# Shaping a minibinder for a Chlorobium DUF306 protein

A methionine lies on one strand of this target, with tyrosines and an arginine nearby and an aspartate toward the edge of the patch. The target is a DUF306 domain-containing protein from Chlorobium, and its prospective partner is a 63-residue minibinder.

Target sequence: MSKMVHDMNIHGWLDYRRFAVLLLSMLLLASGCSQQLSKPEQRKPLINTTWRAVEINGSRVMFLPGQKLDVSLVLYASGYIRGYTGCNSFMGSYSRTADLLRLTPADRTEMACSPVIMAREREFIKALRQVARYEISGAVLKLFSKDGSKVLELIAVRAS

Starting binder: QKNINLSDEEFEKKMEKFMEKFKKVNGVDFDDDETRKRFTHAFFQYIYGGSDPYDIKFKEDFQ

This is the structural model for those sequences.
Amino acid sequence: MSKMVHDMNIHGWLDYRRFAVLLLSMLLLASGCSQQLSKPEQRKPLINTTWRAVEINGSRVMFLPGQKLDVSLVLYASGYIRGYTGCNSFMGSYSRTADLLRLTPADRTEMACSPVIMAREREFIKALRQVARYEISGAVLKLFSKDGSKVLELIAVRAS
Amino acid sequence: QKNINLSDEEFEKKMEKFMEKFKKVNGVDFDDDETRKRFTHAFFQYIYGGSDPYDIKFKEDFQ
């Protein structure tokens, strides 16, 4: 097994010295692993993450009978948003500067769902339009209105 | 709704290709709000609105 560069017959060192260097290298491997400080899970990026809504204006978002998909939002690097209201798909745009965020939902499909689902759809779209700032902690995205009220809380969904 | 279940990656790829066509056809470069709204509307119709209503319905077997 002389695939190791330690076979450096370059200048005639004996094989036992290469073995000693190998043993020392193994002992030194621990020195390279302390670079990353362990934080509670890394913060998910705002962009290209699928966010599932879990609160709208303080009310918990429950998966309702007749609902097909989660209430969701994605922000793309292109400056566009995509989402699902629990009933309808929508698209729109966003702008962001530091922690300032403006969401502009625009086009939405026109499917009819139960009155409870349609009411939540209206609340979700209204909350999106009120957003002025965001914070991310781990997999949790919090969205705030101008007055500092939390209007949405979302969690990152794995996959897609 | 033909494309309701697109992954984020598939959706982005479709958007990128459609954006290239949209730019060529309309001679625009996406630097104002009106142009961005027009694009959003056009791409939304491409993805969800299509000429085939069957492709944009919810899957009724999920009821």

Every structure and binding outcome here is computed, and nothing has been measured. Mutations always refer to the binder, and each variant is built on and compared with the working design, the best one so far.

## 1. N3G and T40L

N3 sits in the binder's opening loop and T40 in helix 2. Neither has contacts to assign, because the starting design cannot be placed reliably on the target. Compared with that start, the variant is predicted to bind far better, and it becomes the working design.

The backbone of G3 hydrogen-bonds to target R82, while L40 rests against target Y80, M91 and G92. Leucine plausibly suits this greasy patch better than polar threonine, although the two mutations share the credit.

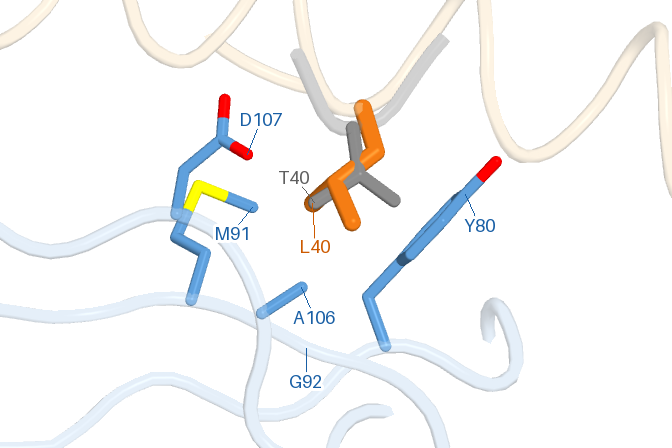
T40L beside target Y80, M91 and G92, with the old side chain in gray, the new one in orange and target residues in blue. Dashes in these pictures mark polar contacts in a single prediction; the discussion ignores those that don't recur across predictions.

## 2. F39I and Y48D

In helix 2, F39 leans on target Y80, while Y48 hydrogen-bonds to target R82 and touches S89, M91 and T109. Against this target, the mutations make for a far worse predicted binder.

The model no longer settles on a binding position. Both aromatic rings are gone, and aspartate brings a charge close to the target's methionine, so either change could be responsible.

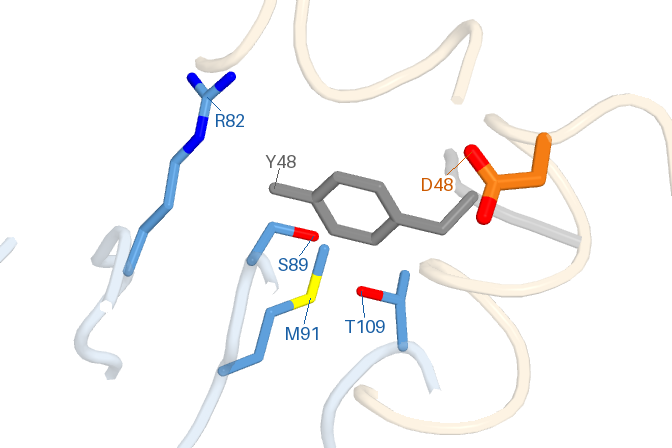
Y48D with target R82, S89, M91 and T109.

## 3. F11I and M15K

On helix 1, F11 touches target Y76, R82 and M91, and M15 lies against target Y76 and Y80. The computed call is far worse.

Again, no dependable complex emerges. Isoleucine lacks the reach of phenylalanine and lysine puts a charge between tyrosines, so the pair probably spoils a nonpolar face.

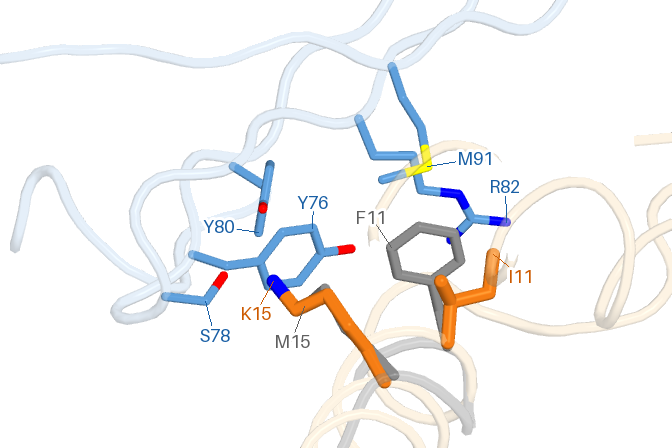
F11I and M15K laid onto the earlier design's pose, near target Y76, Y80, R82 and M91.

## 4. E12R and R36D

E12, in helix 1, contacts target Y76. R36, in helix 2, hydrogen-bonds to the backbone of target S78 and both bonds to and lies along target Y80. The binding prediction for these charge reversals is a large loss.

R12 still touches Y76 and D36 still engages Y80, but the S78 bond disappears. Binder F44 also leaves target F90, and binder Y48 loses its bond to target R82. Aspartate may be too short to replace arginine, though E12R could contribute.

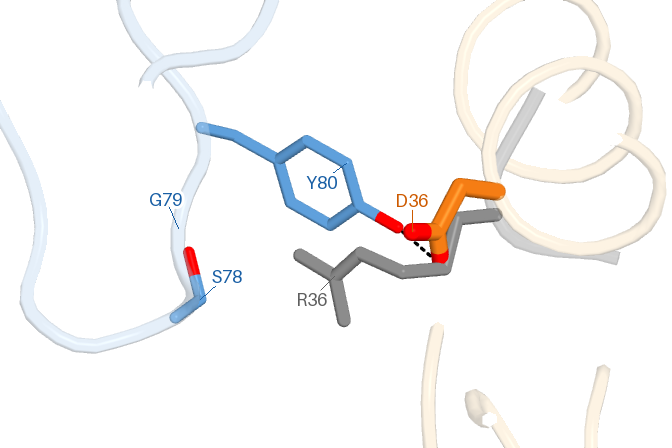
R36D beside target S78, G79 and Y80.

## 5. F11M and F44M

F11 meets target Y76, R82 and M91, while F44, in helix 2, spreads across target F90, M91, D107, R108 and T109. Introducing methionine at both positions sharply lowers predicted affinity.

The binder's placement becomes uncertain. Methionine is still hydrophobic, which suggests that at least one position needs the flat, rigid shape of a ring.

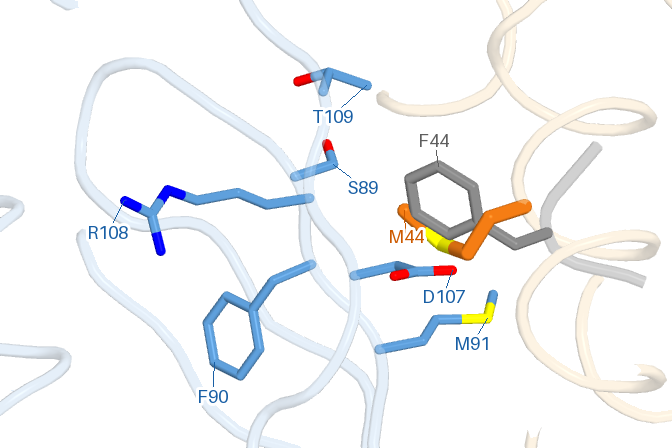
F44M among target F90, M91, D107, R108 and T109.

## 6. D8P and D29E

D8, at the start of helix 1, hydrogen-bonds to target T50 and Y76, touches V74 and forms a salt bridge with R82. D29, in a loop, has no lasting target contact. Relative to the working design, the variant is modelled as better, and both mutations carry forward.

P8 nestles against target N48 and V74, with a backbone hydrogen bond to Y76. Binder E12 gains a bond to target N48, binder Y48 loses its bond to target R82, and E29 stays clear. Proline often suits the first turn of a helix, and that fit may outweigh the lost salt bridge, though D8P is not tested alone.

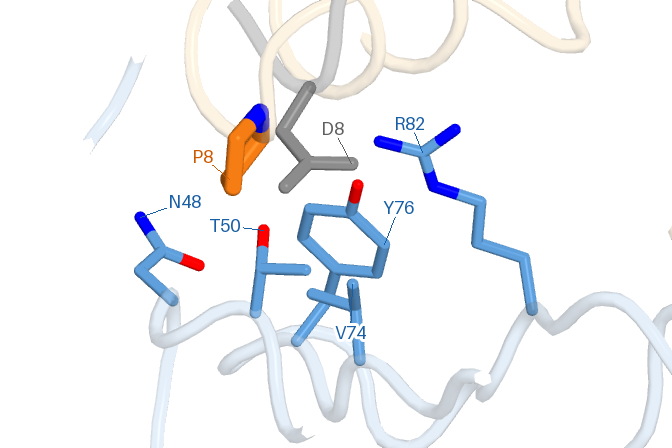
D8P with target N48, T50, V74, Y76 and R82.

## 7. G3E and F30D

Both positions are in loops, where G3 now only grazes target R82 and F30 contacts target Y80. These mutations make for a worse binder in the prediction.

E3 also only grazes R82, D30 has no stable contact, and binder P8 loses its backbone bond to target Y76. The cost may come from losing glycine's flexibility or from charging a previously hydrophobic position.

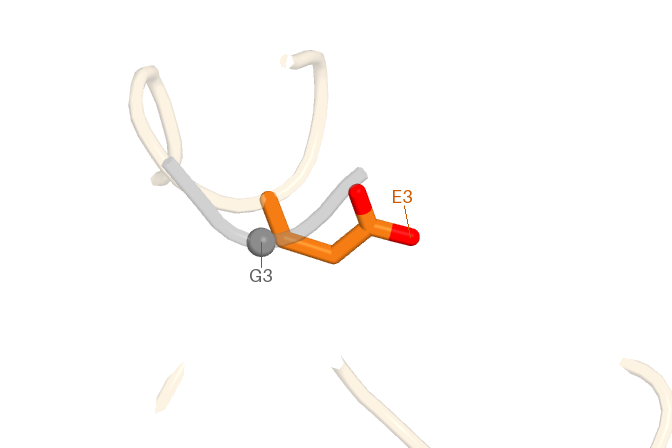
G3E, with no target residue close enough to be drawn.

## 8. F30L, F44L and Y48K

Binder F30 touches target Y80, F44 covers target F90, M91 and D107 through T109, and binder Y48 meets target S89, M91 and T109. The predicted verdict is far worse.

L30 only brushes Y80, L44 misses F90, and K48 keeps only T109. Hydrogen bonds shift too, with binder E12 trading target N48 for the backbone of A77 and S78. Thinner aromatic cover around target F90 and M91 is a likely cause.

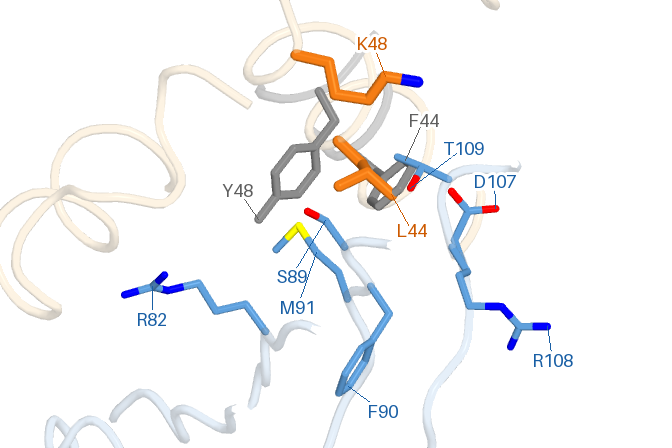
F44L and Y48K near target S89, F90, M91, D107 and T109.

## 9. I4A, F30L and G49L

I4, in the opening loop, touches target L69, and F30 touches target Y80. G49, at the end of helix 2, has no persistent contact. The computed binding call is a gain, and all three mutations join the working design.

The new contacts are faint: A4 skims target L69, R82 and S89, L30 skims Y80, and L49 skims T109, which binder Y48 no longer touches. They do not explain the gain, although replacing glycine may steady the helix. Evidently, close contact between binder position 30 and target Y80 is dispensable here.

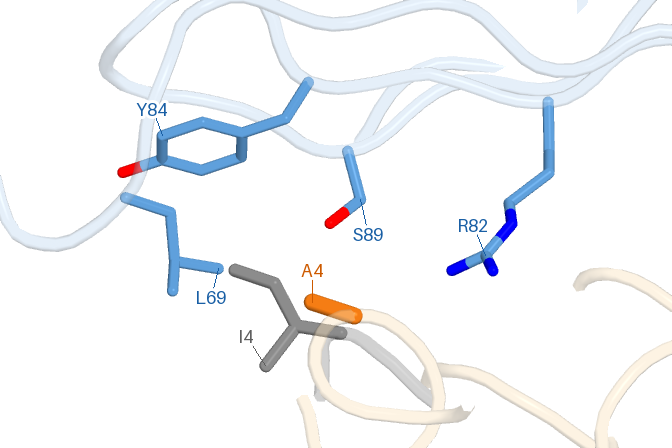
I4A near target L69, R82, Y84 and S89.

## 10. D55K and K59E

D55 and K59 lie in the binder's tail, without sustained target contact. Swapping their charges leaves predicted affinity about the same, so the working design stands.

The new residues also stay off the target. The swap preserves net charge away from the interface, which probably explains the indifference.

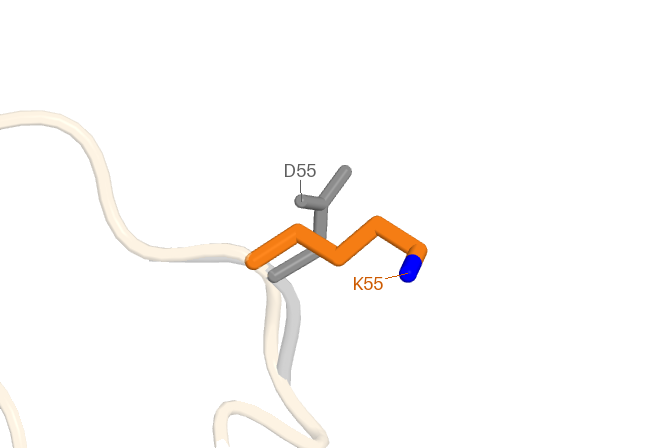
D55K, with no target residue within drawing range.

## 11. Y48F and Y54E

Binder Y48 rests on target S89 and M91, while Y54, in the tail, makes no regular contact. Set against the working design, the variant is computed to be roughly equivalent and is not adopted.

F48 keeps the same partners, and E54 finds none. The ring at position 48 therefore seems to matter more than its hydroxyl.

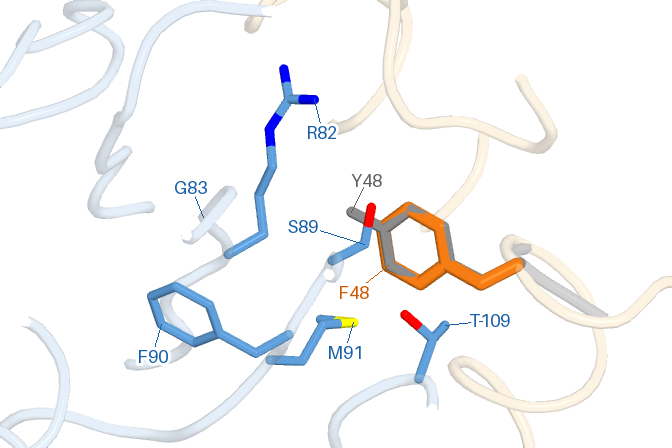
Y48F with target R82, S89, M91 and T109.

## 12. K14E, R38A and Y48F

K14 in helix 1 and R38 in helix 2 have no lasting target contacts, whereas binder Y48 touches target S89 and M91. Together, the mutations make for a much poorer predicted binder.

F48 retains its contacts, E14 and A38 make none, and binder H41 gains packing against target D107. These contacts do not account for the loss. Since Y48F was tolerated in variant 11, suspicion falls on the other two mutations.

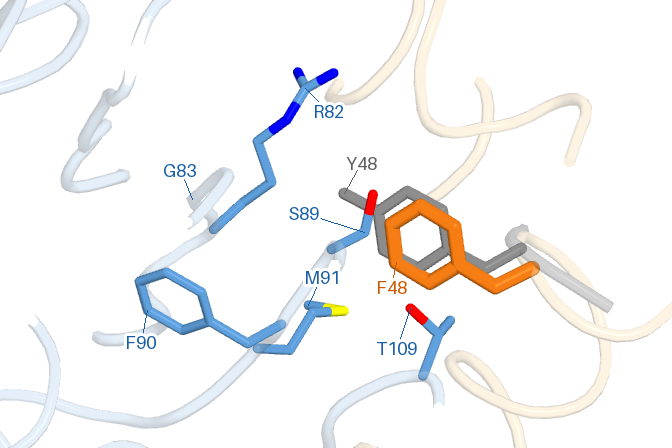
Y48F beside target S89, F90 and M91.

## 13. K14E, R38A and D61L

The same two helix mutations now accompany a change at D61 in the tail. None of the original residues holds a contact with the target. The modelled call is far worse.

The replacements do not engage it either. Two large losses now share K14E and R38A, which implicates one or both. They may disturb the binder's own fold or make it too negative, but the contacts cannot tell us.

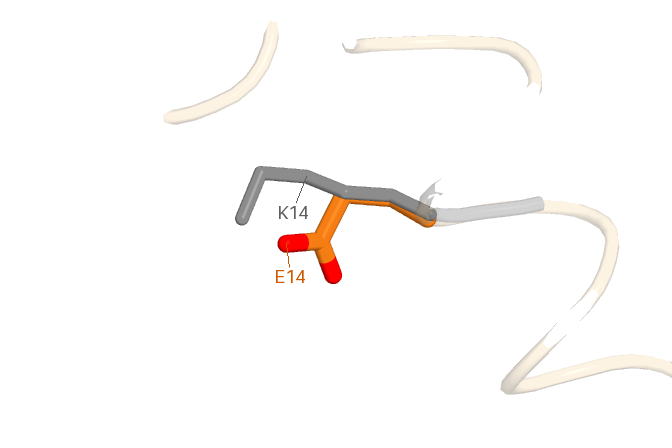
K14E, with no target residue near enough to show.

## 14. P8F and E12P

In helix 1, P8 touches target N48 and V74 and bonds through its backbone to Y76. E12 hydrogen-bonds to target N48 and touches Y76. The binding prediction is a loss.

F8 touches target N48, V74, Y76 and A159, and P12 still meets Y76, but neither keeps its hydrogen bond. Proline this far into a helix may also distort it, outweighing the wider reach of phenylalanine.

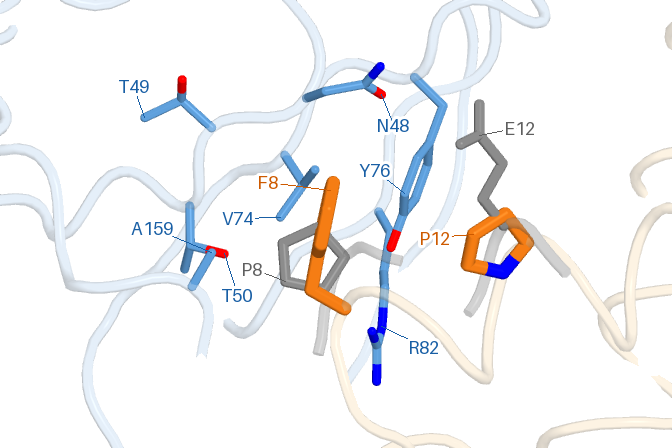
P8F and E12P near target N48, V74, Y76 and A159.

## 15. R36A and F44L

R36 bonds to target S78 and Y80, and F44 spans target F90, M91 and D107 through T109. Introducing these smaller residues greatly lowers predicted affinity.

A36 scarcely reaches Y80, L44 keeps only D107 and R108, and binder Y48 slips off target M91. Helix 2 appears to loosen at both ends of its contact surface, though the two effects cannot be separated.

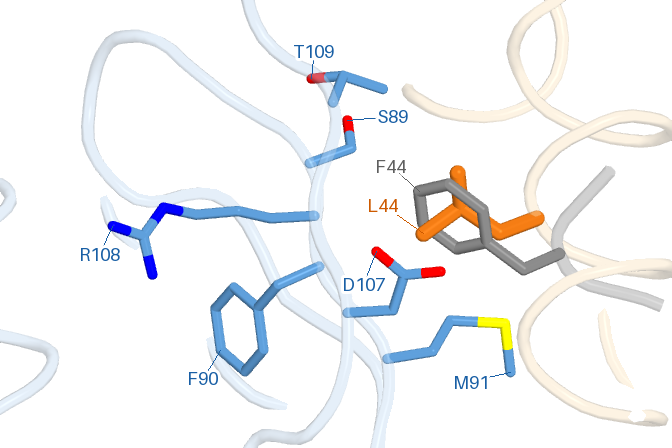
F44L with target F90, M91, D107, R108 and T109.

## 16. L40Y and F44A

L40 sits against target Y80, M91 and G92, one helical turn from F44 and its patch around target F90. Compared with the working design, this variant is predicted to be far worse.

No credible bound arrangement remains. Tyrosine may crowd the space that leucine fills, while alanine would leave most of the neighbouring patch uncovered.

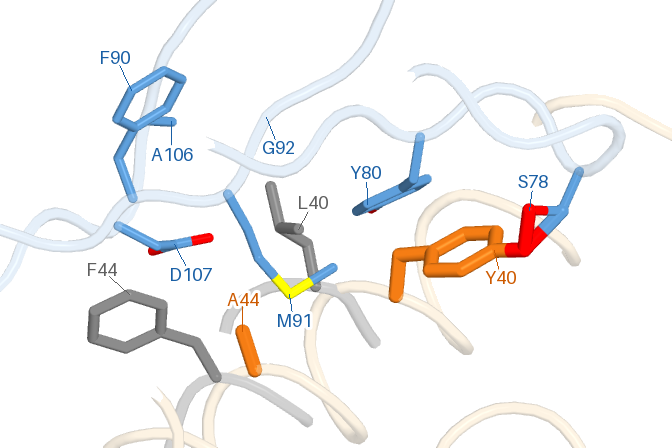
L40Y and F44A near target Y80, F90, M91, G92 and D107.

## 17. P8N, G27N and L40W

P8 contacts target N48, V74 and Y76, the loop residue G27 has no stable partner, and L40 contacts target Y80, M91 and G92. Against this target, the mutations make for a far worse computed binder.

N8 hydrogen-bonds to target N48, T50 and Y76, W40 adds a bond to the backbone of target G92, and N27 stays uninvolved. However, binder M15 leaves target Y76, and binder R36 loses its bond to target S78 and its packing on Y80. The bulky tryptophan may displace its neighbours, and the new hydrogen bonds do not appear to compensate.

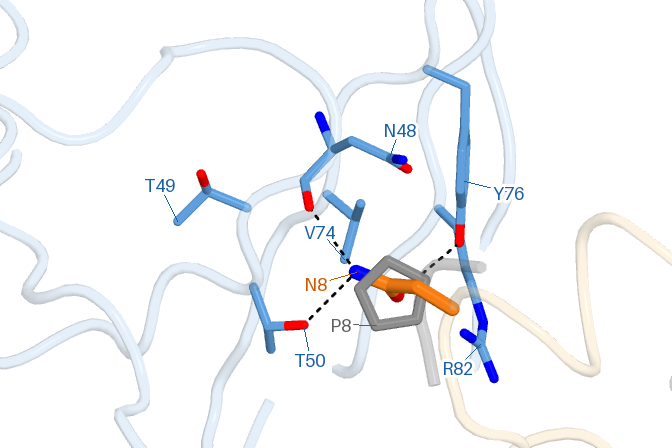
P8N beside target N48, T50, V74 and Y76.

## The resulting design

The best design overall is variant 9, which carries N3G, I4A, D8P, D29E, F30L, T40L and G49L. It is predicted to bind far better than the start, with a confidently modelled interface.

Final binder: QKGANLSPEEFEKKMEKFMEKFKKVNGVELDDDETRKRFLHAFFQYIYLGSDPYDIKFKEDFQ

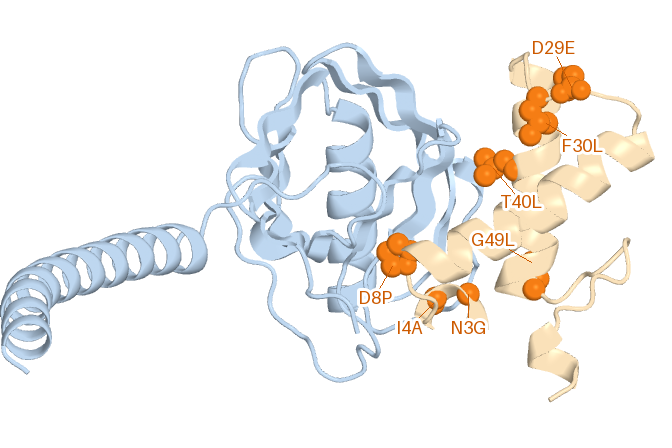
The whole final complex, with the target pale blue, the binder pale orange and side chains that differ from the start as orange spheres.

## What this target wants

The predictions favor a hydrophobic face over target Y76, Y80 and M91, supplied by binder F11, M15, F39, L40, F43 and F44. They favor leucine at binder position 40, phenylalanine at 44 and either tyrosine or phenylalanine at 48. Since every variant combines mutations, these preferences are inferences.

Around that core, the favored design has proline at 8, E12 bonding to target N48, R36 reaching target S78 and Y80, and H41 bonding to target D107. The backbone of binder G3 and L6 engages target R82.

The predictions argue against shrinking or charging the aromatic core, enlarging L40, shortening R36 and placing proline within helix 1 beyond its first turn. They also favor keeping binder K14 and R38, even though neither holds a contact with the target.